Biochemist: The target is an adenylate/guanylate cyclase domain-containing protein from Synechococcales, possibly just one domain of it: LLSLLNRYFEGLAQAVIAEQGLLDKFIGDSLMAEFGLPRSRGEAAEALAAVRAAQAMQLSLERLNQELELAGQPPLRHGIGIHVGEVVAGNLGSSQRMEYTVIGSAVNIASRLEGLTRQFPDHSILISAELRQLLPPELVAVPLGSHNVKGWHVPLEVYGLG

The starting nanobody, numbered sequentially rather than by an antibody scheme, is: QVQLQESGGGSVQAGGSLRLSCVASGSISGFDQLDWYRQAPGKQRELVAGIERSGSTFYGDFVKGRFTISRDNAKNTVYLQMDSLKPEDTAVYYCAATWELSLGLYIDYWGHGTQVTVSS

This is the structural model for those sequences.
Amino acid sequence: LLSLLNRYFEGLAQAVIAEQGLLDKFIGDSLMAEFGLPRSRGEAAEALAAVRAAQAMQLSLERLNQELELAGQPPLRHGIGIHVGEVVAGNLGSSQRMEYTVIGSAVNIASRLEGLTRQFPDHSILISAELRQLLPPELVAVPLGSHNVKGWHVPLEVYGLG
Amino acid sequence: QVQLQESGGGSVQAGGSLRLSCVASGSISGFDQLDWYRQAPGKQRELVAGIERSGSTFYGDFVKGRFTISRDNAKNTVYLQMDSLKPEDTAVYYCAATWELSLGLYIDYWGHGTQVTVSS
């Protein structure tokens, strides 16, 4: 199990780095990455980079699942949530330990989208309407409606990417 | 590996009740989430109800208090009590179980489904 998890993590990291994202930290058992920090290439470019990274993570998991199938093991799934919004970036911590990171409601919304994937078995990548508006119209995104999520009082308009 | 088998489906008139059961071939107490989904012809699967390991439950918006999910760990069974059924509830109902791993990975197990038909 540990070898499998390390291989999966390596694939995630490579996907983020290839799209010039910043691999940040874990929120619980989930990984967080940022695009557009410390400098943005523009909102549309960063939104597309985030989507491409997520799609690369899907391909990495698909390859891993092919190996699991050959070994007679059940396939693994993952959930990916993507949102765009204002954040506060900077160093956070004590005088003995400082970490560069981000905070804000956009981080919470992305986390809720990731969790919401559990309720949509046909979609491993969920994005907000705000992110969808930044993506090319020809990119196929399935509208999944507005959803209330745990701990969040405003409904999220959600799209699935695959 | 865990196998899930639904039962209790059938035909009922509008306003009637059905109780679906899902029996697992292994223990259900270790799953992080147990769910019922449904799929009508030409539509995507949609969540009907879920129950977390903590006992917390959640329902799709269309349920509006008509359905209740529960579980019996001793019998390795998940239930869906469906009351006040409407013709739009007609669908194949699926039982699902989720086992969470690290790094946001998880495993889903699915049953084969049981047909529910509600006639007007």

Where does it sit?

Structural biologist: Its CDR3 lies against the target's helical Leu5 and Tyr8 and loop residues Asp29 and Pro74 to His78, reaching Arg118. Its framework meets target Gln119 and Pro121. All structures and outcomes here are computed, with nothing measured. Each candidate is compared with the template, the best design so far.

Biochemist: What does E100D+L105Y do?

Structural biologist: In CDR3, Glu100 forms a salt bridge with target Arg118, and Leu105 rests against target Tyr8 and Leu76. The candidate ranks far lower. No reliable pose emerges, so there are no new contacts to interpret. A shorter acid or a bulkier ring could be responsible.

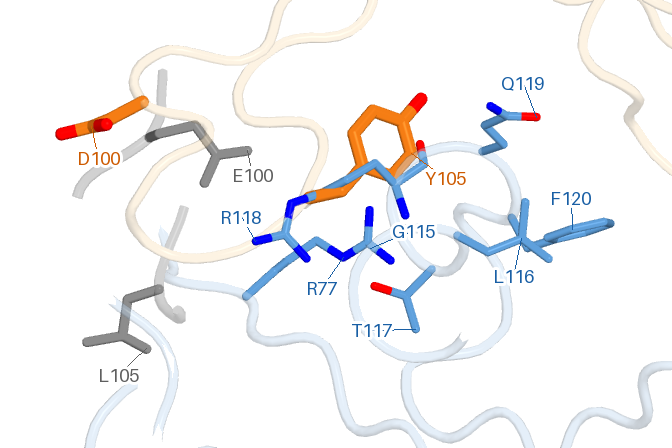
E100D+L105Y is overlaid on the earlier pose near target Arg77 and Arg118, with old side chains gray, new ones orange and target residues blue. In every panel, a dashed line is a polar contact in that particular model; the description keeps to bonds found in a majority of the models.

Biochemist: And Y106I?

Structural biologist: Tyr106 hydrogen-bonds to target Arg77 through both backbone and side chain, and lies against Arg77, His78 and Arg118. The modelled interaction gets stronger, making this the template. Isoleucine keeps the backbone bond and touches both arginines, so the ring seems dispensable here, though the contacts don't explain the gain.

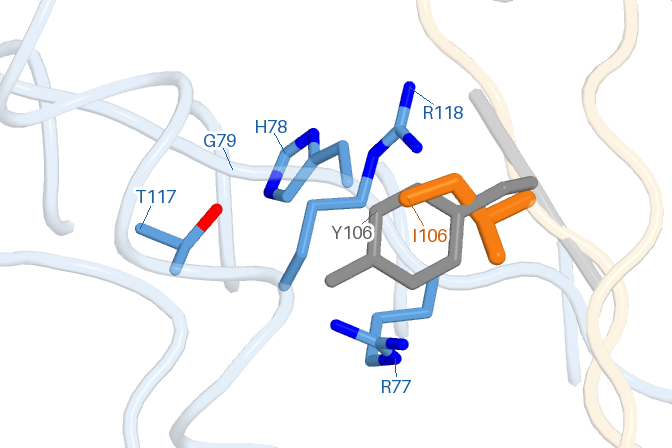
Y106I is shown with target Arg77, His78 and Arg118.

Biochemist: What about S102K+I106Y+D108V?

Structural biologist: Ser102 touches target Leu5, Ile106 sits by the two arginines, and Asp108 forms a salt bridge with target Arg77. This ranks higher and becomes the template. Lys102 still meets Leu5, Tyr106 regains His78, and Val108 lies against Arg77. Binder Arg45 adds a hydrogen bond to target Asp122, and binder Tyr109 reaches Pro74. Nonpolar contact may compensate for the lost salt bridge, but no single replacement can take the credit.

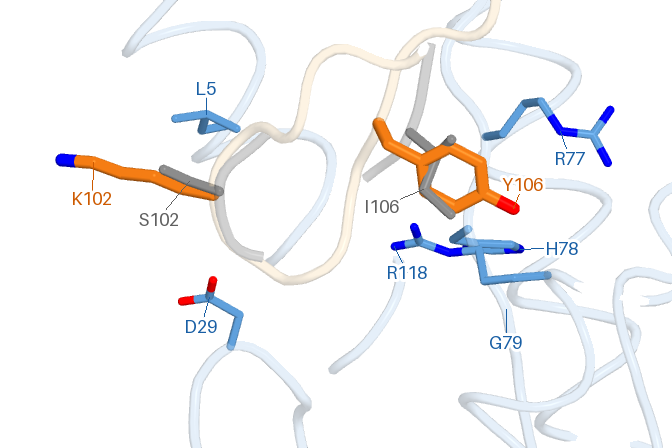
I106Y and S102K appear with target Leu5, Arg77, His78 and Arg118.

Biochemist: How does L105Y+Y106F+I107A fare?

Structural biologist: Leu105 contacts target Tyr8 and Leu76, Tyr106 the Arg77 region, and Ile107 Pro74 and Leu76. The modelled interaction gets much weaker. Tyr105 leaves Tyr8 and reaches Leu5, Leu61 and Leu64, Phe106 keeps the old contacts, and Ala107 only grazes Leu76. Framework bonds to target Asp122 and His123 disappear. Perhaps the larger residue at 105 shifts the whole binder.

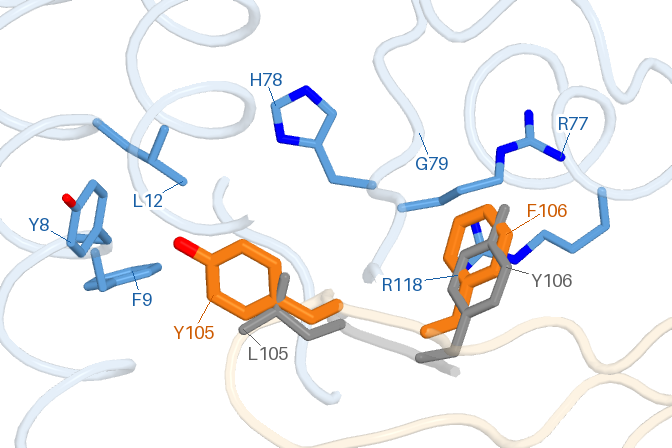
Y106F and L105Y are drawn with target Tyr8, Phe9, Arg77 and Arg118.

Biochemist: What happens with K102I?

Structural biologist: Lys102 leans on target Leu5. The ranking is essentially unchanged, and the template stays. Isoleucine makes the same contact, which suggests that lysine's charge matters little there.

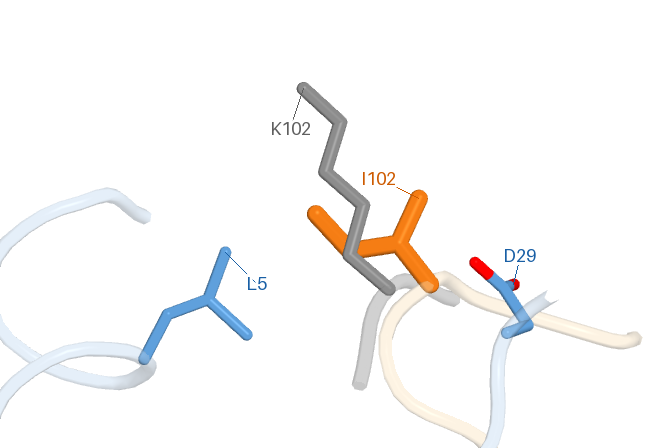
K102I is shown beside target Leu5 and Asp29.

Biochemist: And E100D+L101I+K102I?

Structural biologist: Glu100 pairs with target Arg118, Leu101 brushes Asp29 and Leu76, and Lys102 meets Leu5. The candidate ranks about level and is not kept. Asp100 preserves the salt bridge, Ile101 skims Leu76, and Ile102 stays on Leu5. Binder Leu103 trades target Leu5 and Tyr8 for Phe9, apparently finding other nonpolar company.

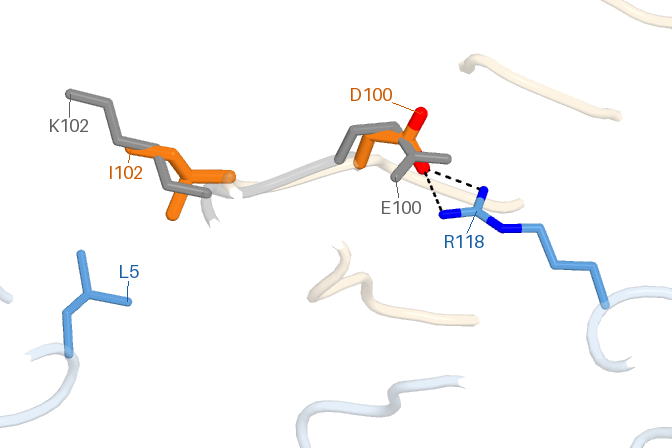
E100D and K102I appear with target Leu5 and Arg118.

Biochemist: What does E100D do alone?

Structural biologist: It shortens the acid paired with target Arg118. The modelled interaction holds steady, so the template keeps glutamate. Aspartate still forms the bridge, probably helped by arginine's long, flexible side chain. That points to L105Y as the trouble in the first candidate, although the template differed then.

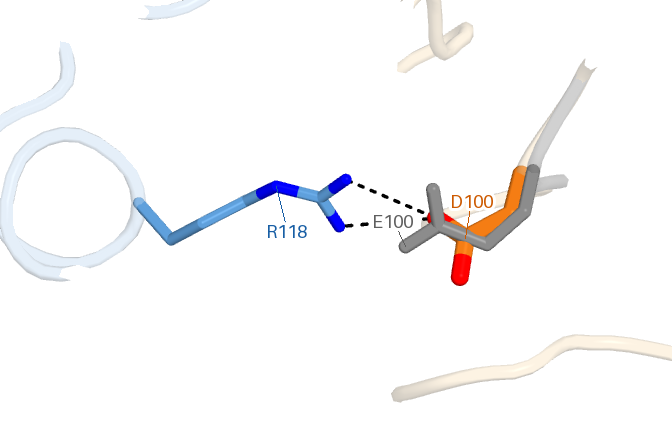
E100D is drawn with target Arg118.

Biochemist: How about Y106S+Y109L?

Structural biologist: Tyr106 covers target Arg77, His78 and Arg118, while Tyr109 touches Pro74. This one ranks lower. Ser106 retains only the backbone bond, and Leu109 makes no lasting contact. Target Arg118 also switches its salt bridge from binder Glu100 to Asp35. Lost side-chain packing at either position is a plausible cause.

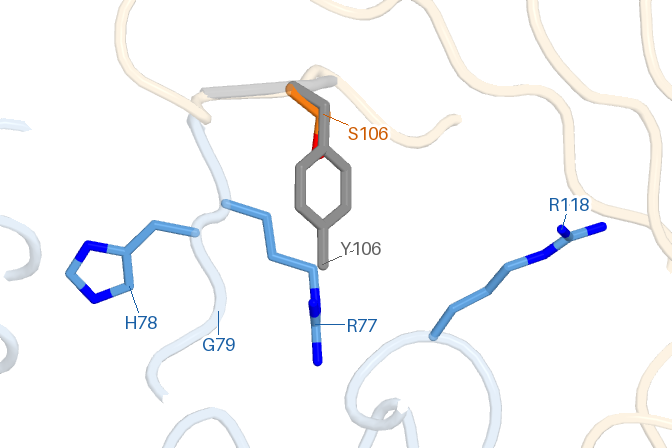
Y106S is shown with target Arg77, His78 and Arg118.

Biochemist: What comes of Q33R+L101V?

Structural biologist: Gln33, in CDR1, has no persistent partner on the target, and Leu101 lightly touches target Asp29 and Leu76. The modelled interaction gets stronger, and both replacements enter the template. Arg33 also lacks a partner, and Val101 just brushes Leu1, Leu5 and Leu76. However, the backbones of binder Leu103 and Gly104 gain hydrogen bonds to Asp29. The benefit may be indirect, through a better-seated loop, and could come from either replacement.

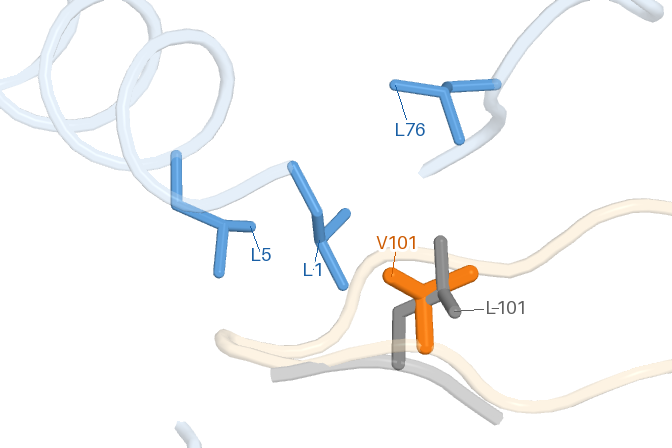
L101V appears among target Leu1, Leu5 and Leu76.

Biochemist: And I107A by itself?

Structural biologist: Ile107 lies across target Pro74 and Leu76. The ranking hardly moves, and isoleucine stays. Alanine only skims Pro75 and Leu76, and binder Val108 loses target Arg77, so these contacts seem to contribute little. I107A alone is therefore an unlikely explanation for the drop with L105Y+Y106F+I107A.

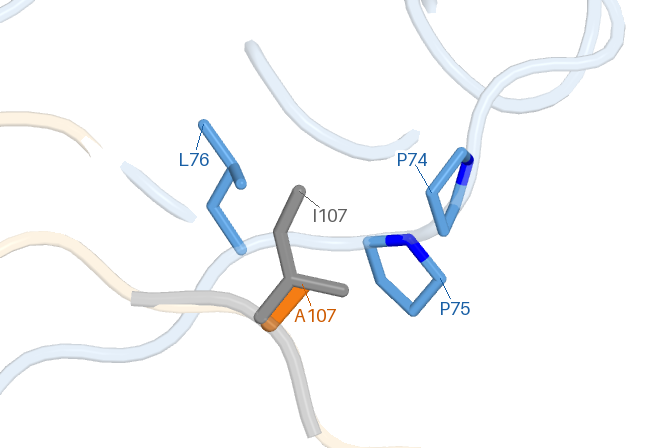
I107A is drawn with target Pro74, Pro75 and Leu76.

Biochemist: What about G104P+Y106M?

Structural biologist: Gly104 hydrogen-bonds through its backbone to target Asp29, and Tyr106 spans Arg77, His78 and Arg118. The modelled interaction becomes far weaker. Pro104 touches Tyr8 and His78 but loses the Asp29 bonds, Met106 holds only Arg77, and binder Leu103 leaves target Leu5 and Tyr8. Proline has no amide hydrogen to donate and restricts the backbone, so it may distort the loop, though methionine could contribute.

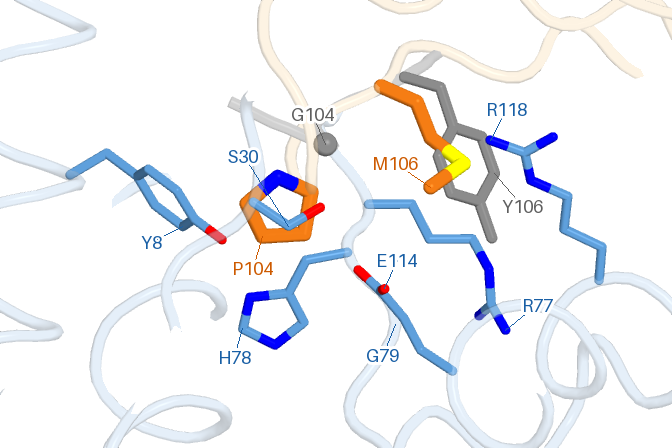
Y106M and G104P are shown with target Tyr8, Arg77, His78 and Arg118.

Biochemist: How does K102S+G104Y compare?

Structural biologist: Lys102 rests on target Leu5, and Gly104 is bonded to Asp29. The candidate ranks much lower. Ser102 moves to Asp29, while Tyr104 touches Asp29, Ser30 and Glu114 without the hydrogen bonds. Binder Leu103 loses target Leu5, Tyr8 and Phe26. Since serine met Leu5 in the starting design, I suspect the bulk at 104 displaces the loop.

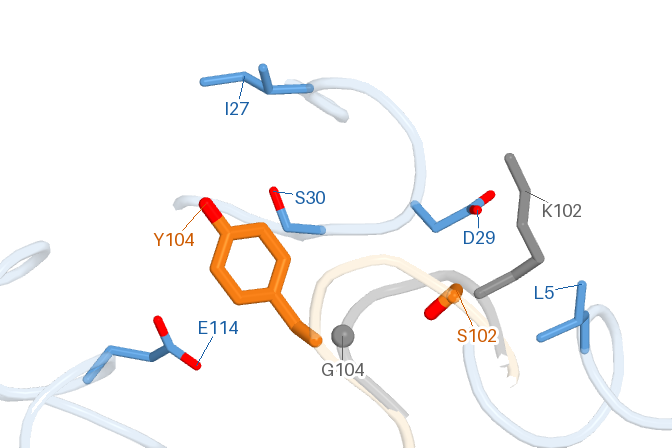
G104Y and K102S appear with target Leu5, Asp29, Ser30 and Glu114.

Biochemist: And K102I+L105S+Y109V?

Structural biologist: Lys102 meets target Leu5, Leu105 meets Tyr8 and Leu76, and Tyr109 meets Pro74. The modelled interaction gets weaker. Ile102 keeps Leu5, but Ser105 loses Leu76 and Val109 loses Pro74. Two loop hydrogen bonds to target Asp29 also go. K102I was neutral earlier, so the smaller side chains at 105 and 109 are the likelier causes.

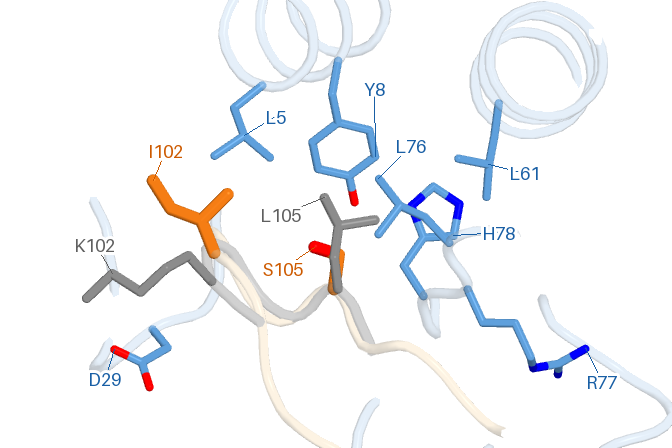
L105S and K102I are drawn with target Leu5, Tyr8 and Leu76.

Biochemist: What does T98L+Y106F do?

Structural biologist: Thr98, in CDR3, makes glancing contact with target Arg118, which Tyr106 touches along with Arg77 and His78. This ranks far lower. Leu98 presses against Arg118, and Phe106 keeps tyrosine's contacts. Binder Gly104 swaps one Asp29 bond for a bond to Arg118, and binder Leu47 loses its backbone bond to target Gln119. Crowding at Arg118 or the missing hydroxyl might shift the pose.

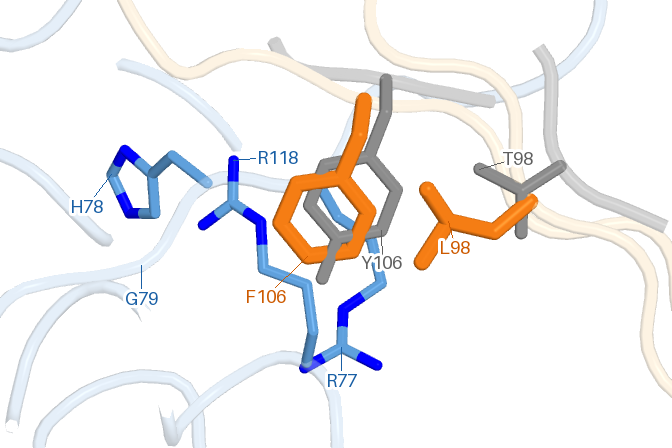
Y106F and T98L are shown with target Arg77, His78 and Arg118.

Biochemist: What about F58L+T98K+Y106D?

Structural biologist: Phe58, in CDR2, has no regular contact with the target, Thr98 grazes target Arg118, and Tyr106 lies along Arg77, His78 and Arg118. The result is a weaker modelled interaction. Leu58 remains unengaged and Lys98 only brushes Arg118. Asp106 gains a salt bridge to Arg118 but gives up the ring's packing. That trade may be poor, or lysine's positive charge may be unwelcome near arginine.

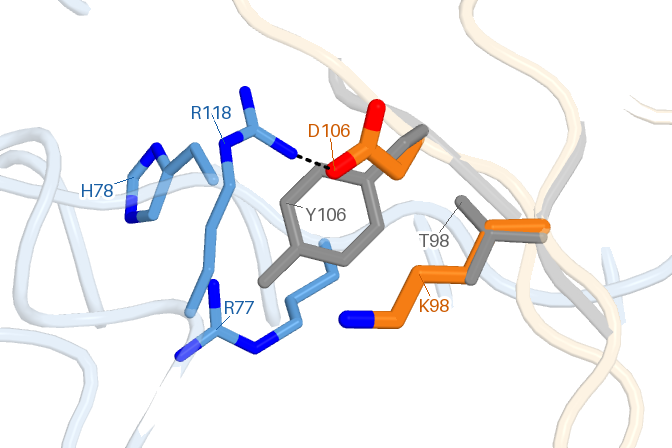
Y106D and T98K appear with target Arg77, His78 and Arg118.

Biochemist: How does L105F+Y106F+Y109M fare?

Structural biologist: Leu105 sits against target Tyr8 and Leu76, Tyr106 by the arginines, and Tyr109 on Pro74. It ranks much lower. Phe105 adds Leu5, Leu61 and His78, Phe106 keeps the same partners, and Met109 loses Pro74. The framework's backbone bond to target Gln119 breaks. A ring at 105 may again be too large, but Y106F also recurs in large drops and is never seen alone.

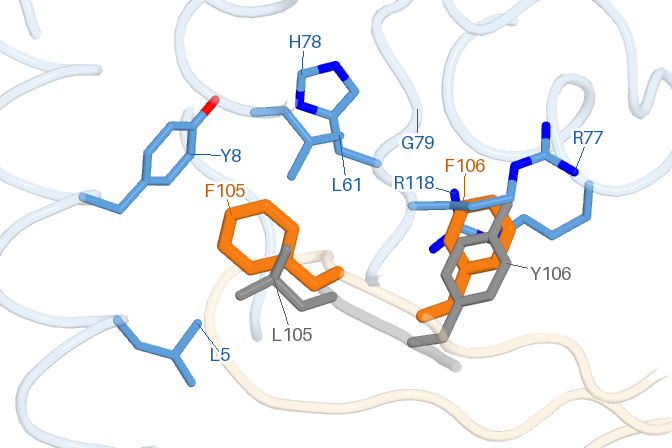
L105F and Y106F are drawn with target Leu5, Tyr8, Leu61 and Arg77.

Biochemist: And G104A+Y106W?

Structural biologist: Gly104 supplies backbone bonds to target Asp29, and Tyr106 contacts Arg77, His78 and Arg118. The modelled interaction gets weaker. Ala104 touches Asp29 without those bonds, Trp106 extends to Gly79, and the framework bond to Gln119 is lost. Even a methyl group may be too much at 104, although tryptophan's size could also matter.

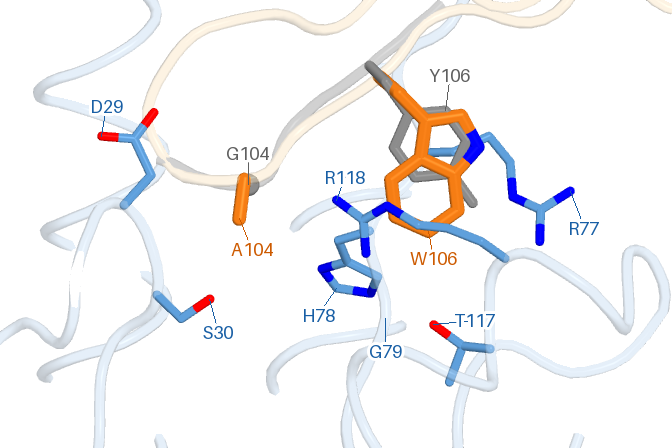
Y106W and G104A are shown with target Asp29, Arg77, Gly79 and Arg118.

Biochemist: Which design comes out best overall?

Structural biologist: The template carrying Q33R+L101V+S102K+D108V, which ranks far higher than the start, with moderate confidence in its predicted interface: QVQLQESGGGSVQAGGSLRLSCVASGSISGFDRLDWYRQAPGKQRELVAGIERSGSTFYGDFVKGRFTISRDNAKNTVYLQMDSLKPEDTAVYYCAATWEVKLGLYIVYWGHGTQVTVSS

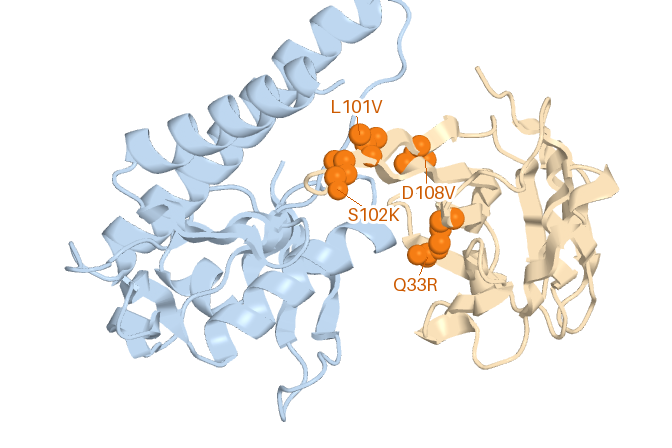
The final complex shows the target in pale blue, the binder in pale orange and the side chains that differ from the start as orange spheres.

Biochemist: So what does this target want from a binder?

Structural biologist: The predictions favor a CDR3 held by backbone hydrogen bonds, from Gly104 to target Asp29 and from position 106 to target Arg77. Around these, they favor leucines at 103 and 105 against the nonpolar patch at target Tyr8, either acid at 100 facing Arg118, and tyrosine or isoleucine at 106. Tyr109 on target Pro74 looks worth keeping, as do the contacts from framework Tyr37, Gln44 to Leu47 and Trp110 around target Gln119 to His123. Positions 102 and 107 appear more forgiving, and 108 need not be acidic.

They disfavor a side chain at 104, rings or serine at 105, larger residues at 98, and the other replacements tried at 106 and 109, though all of these come in combinations. Extra side-chain contacts do not seem worth losing the backbone bonds that seat the loop and framework.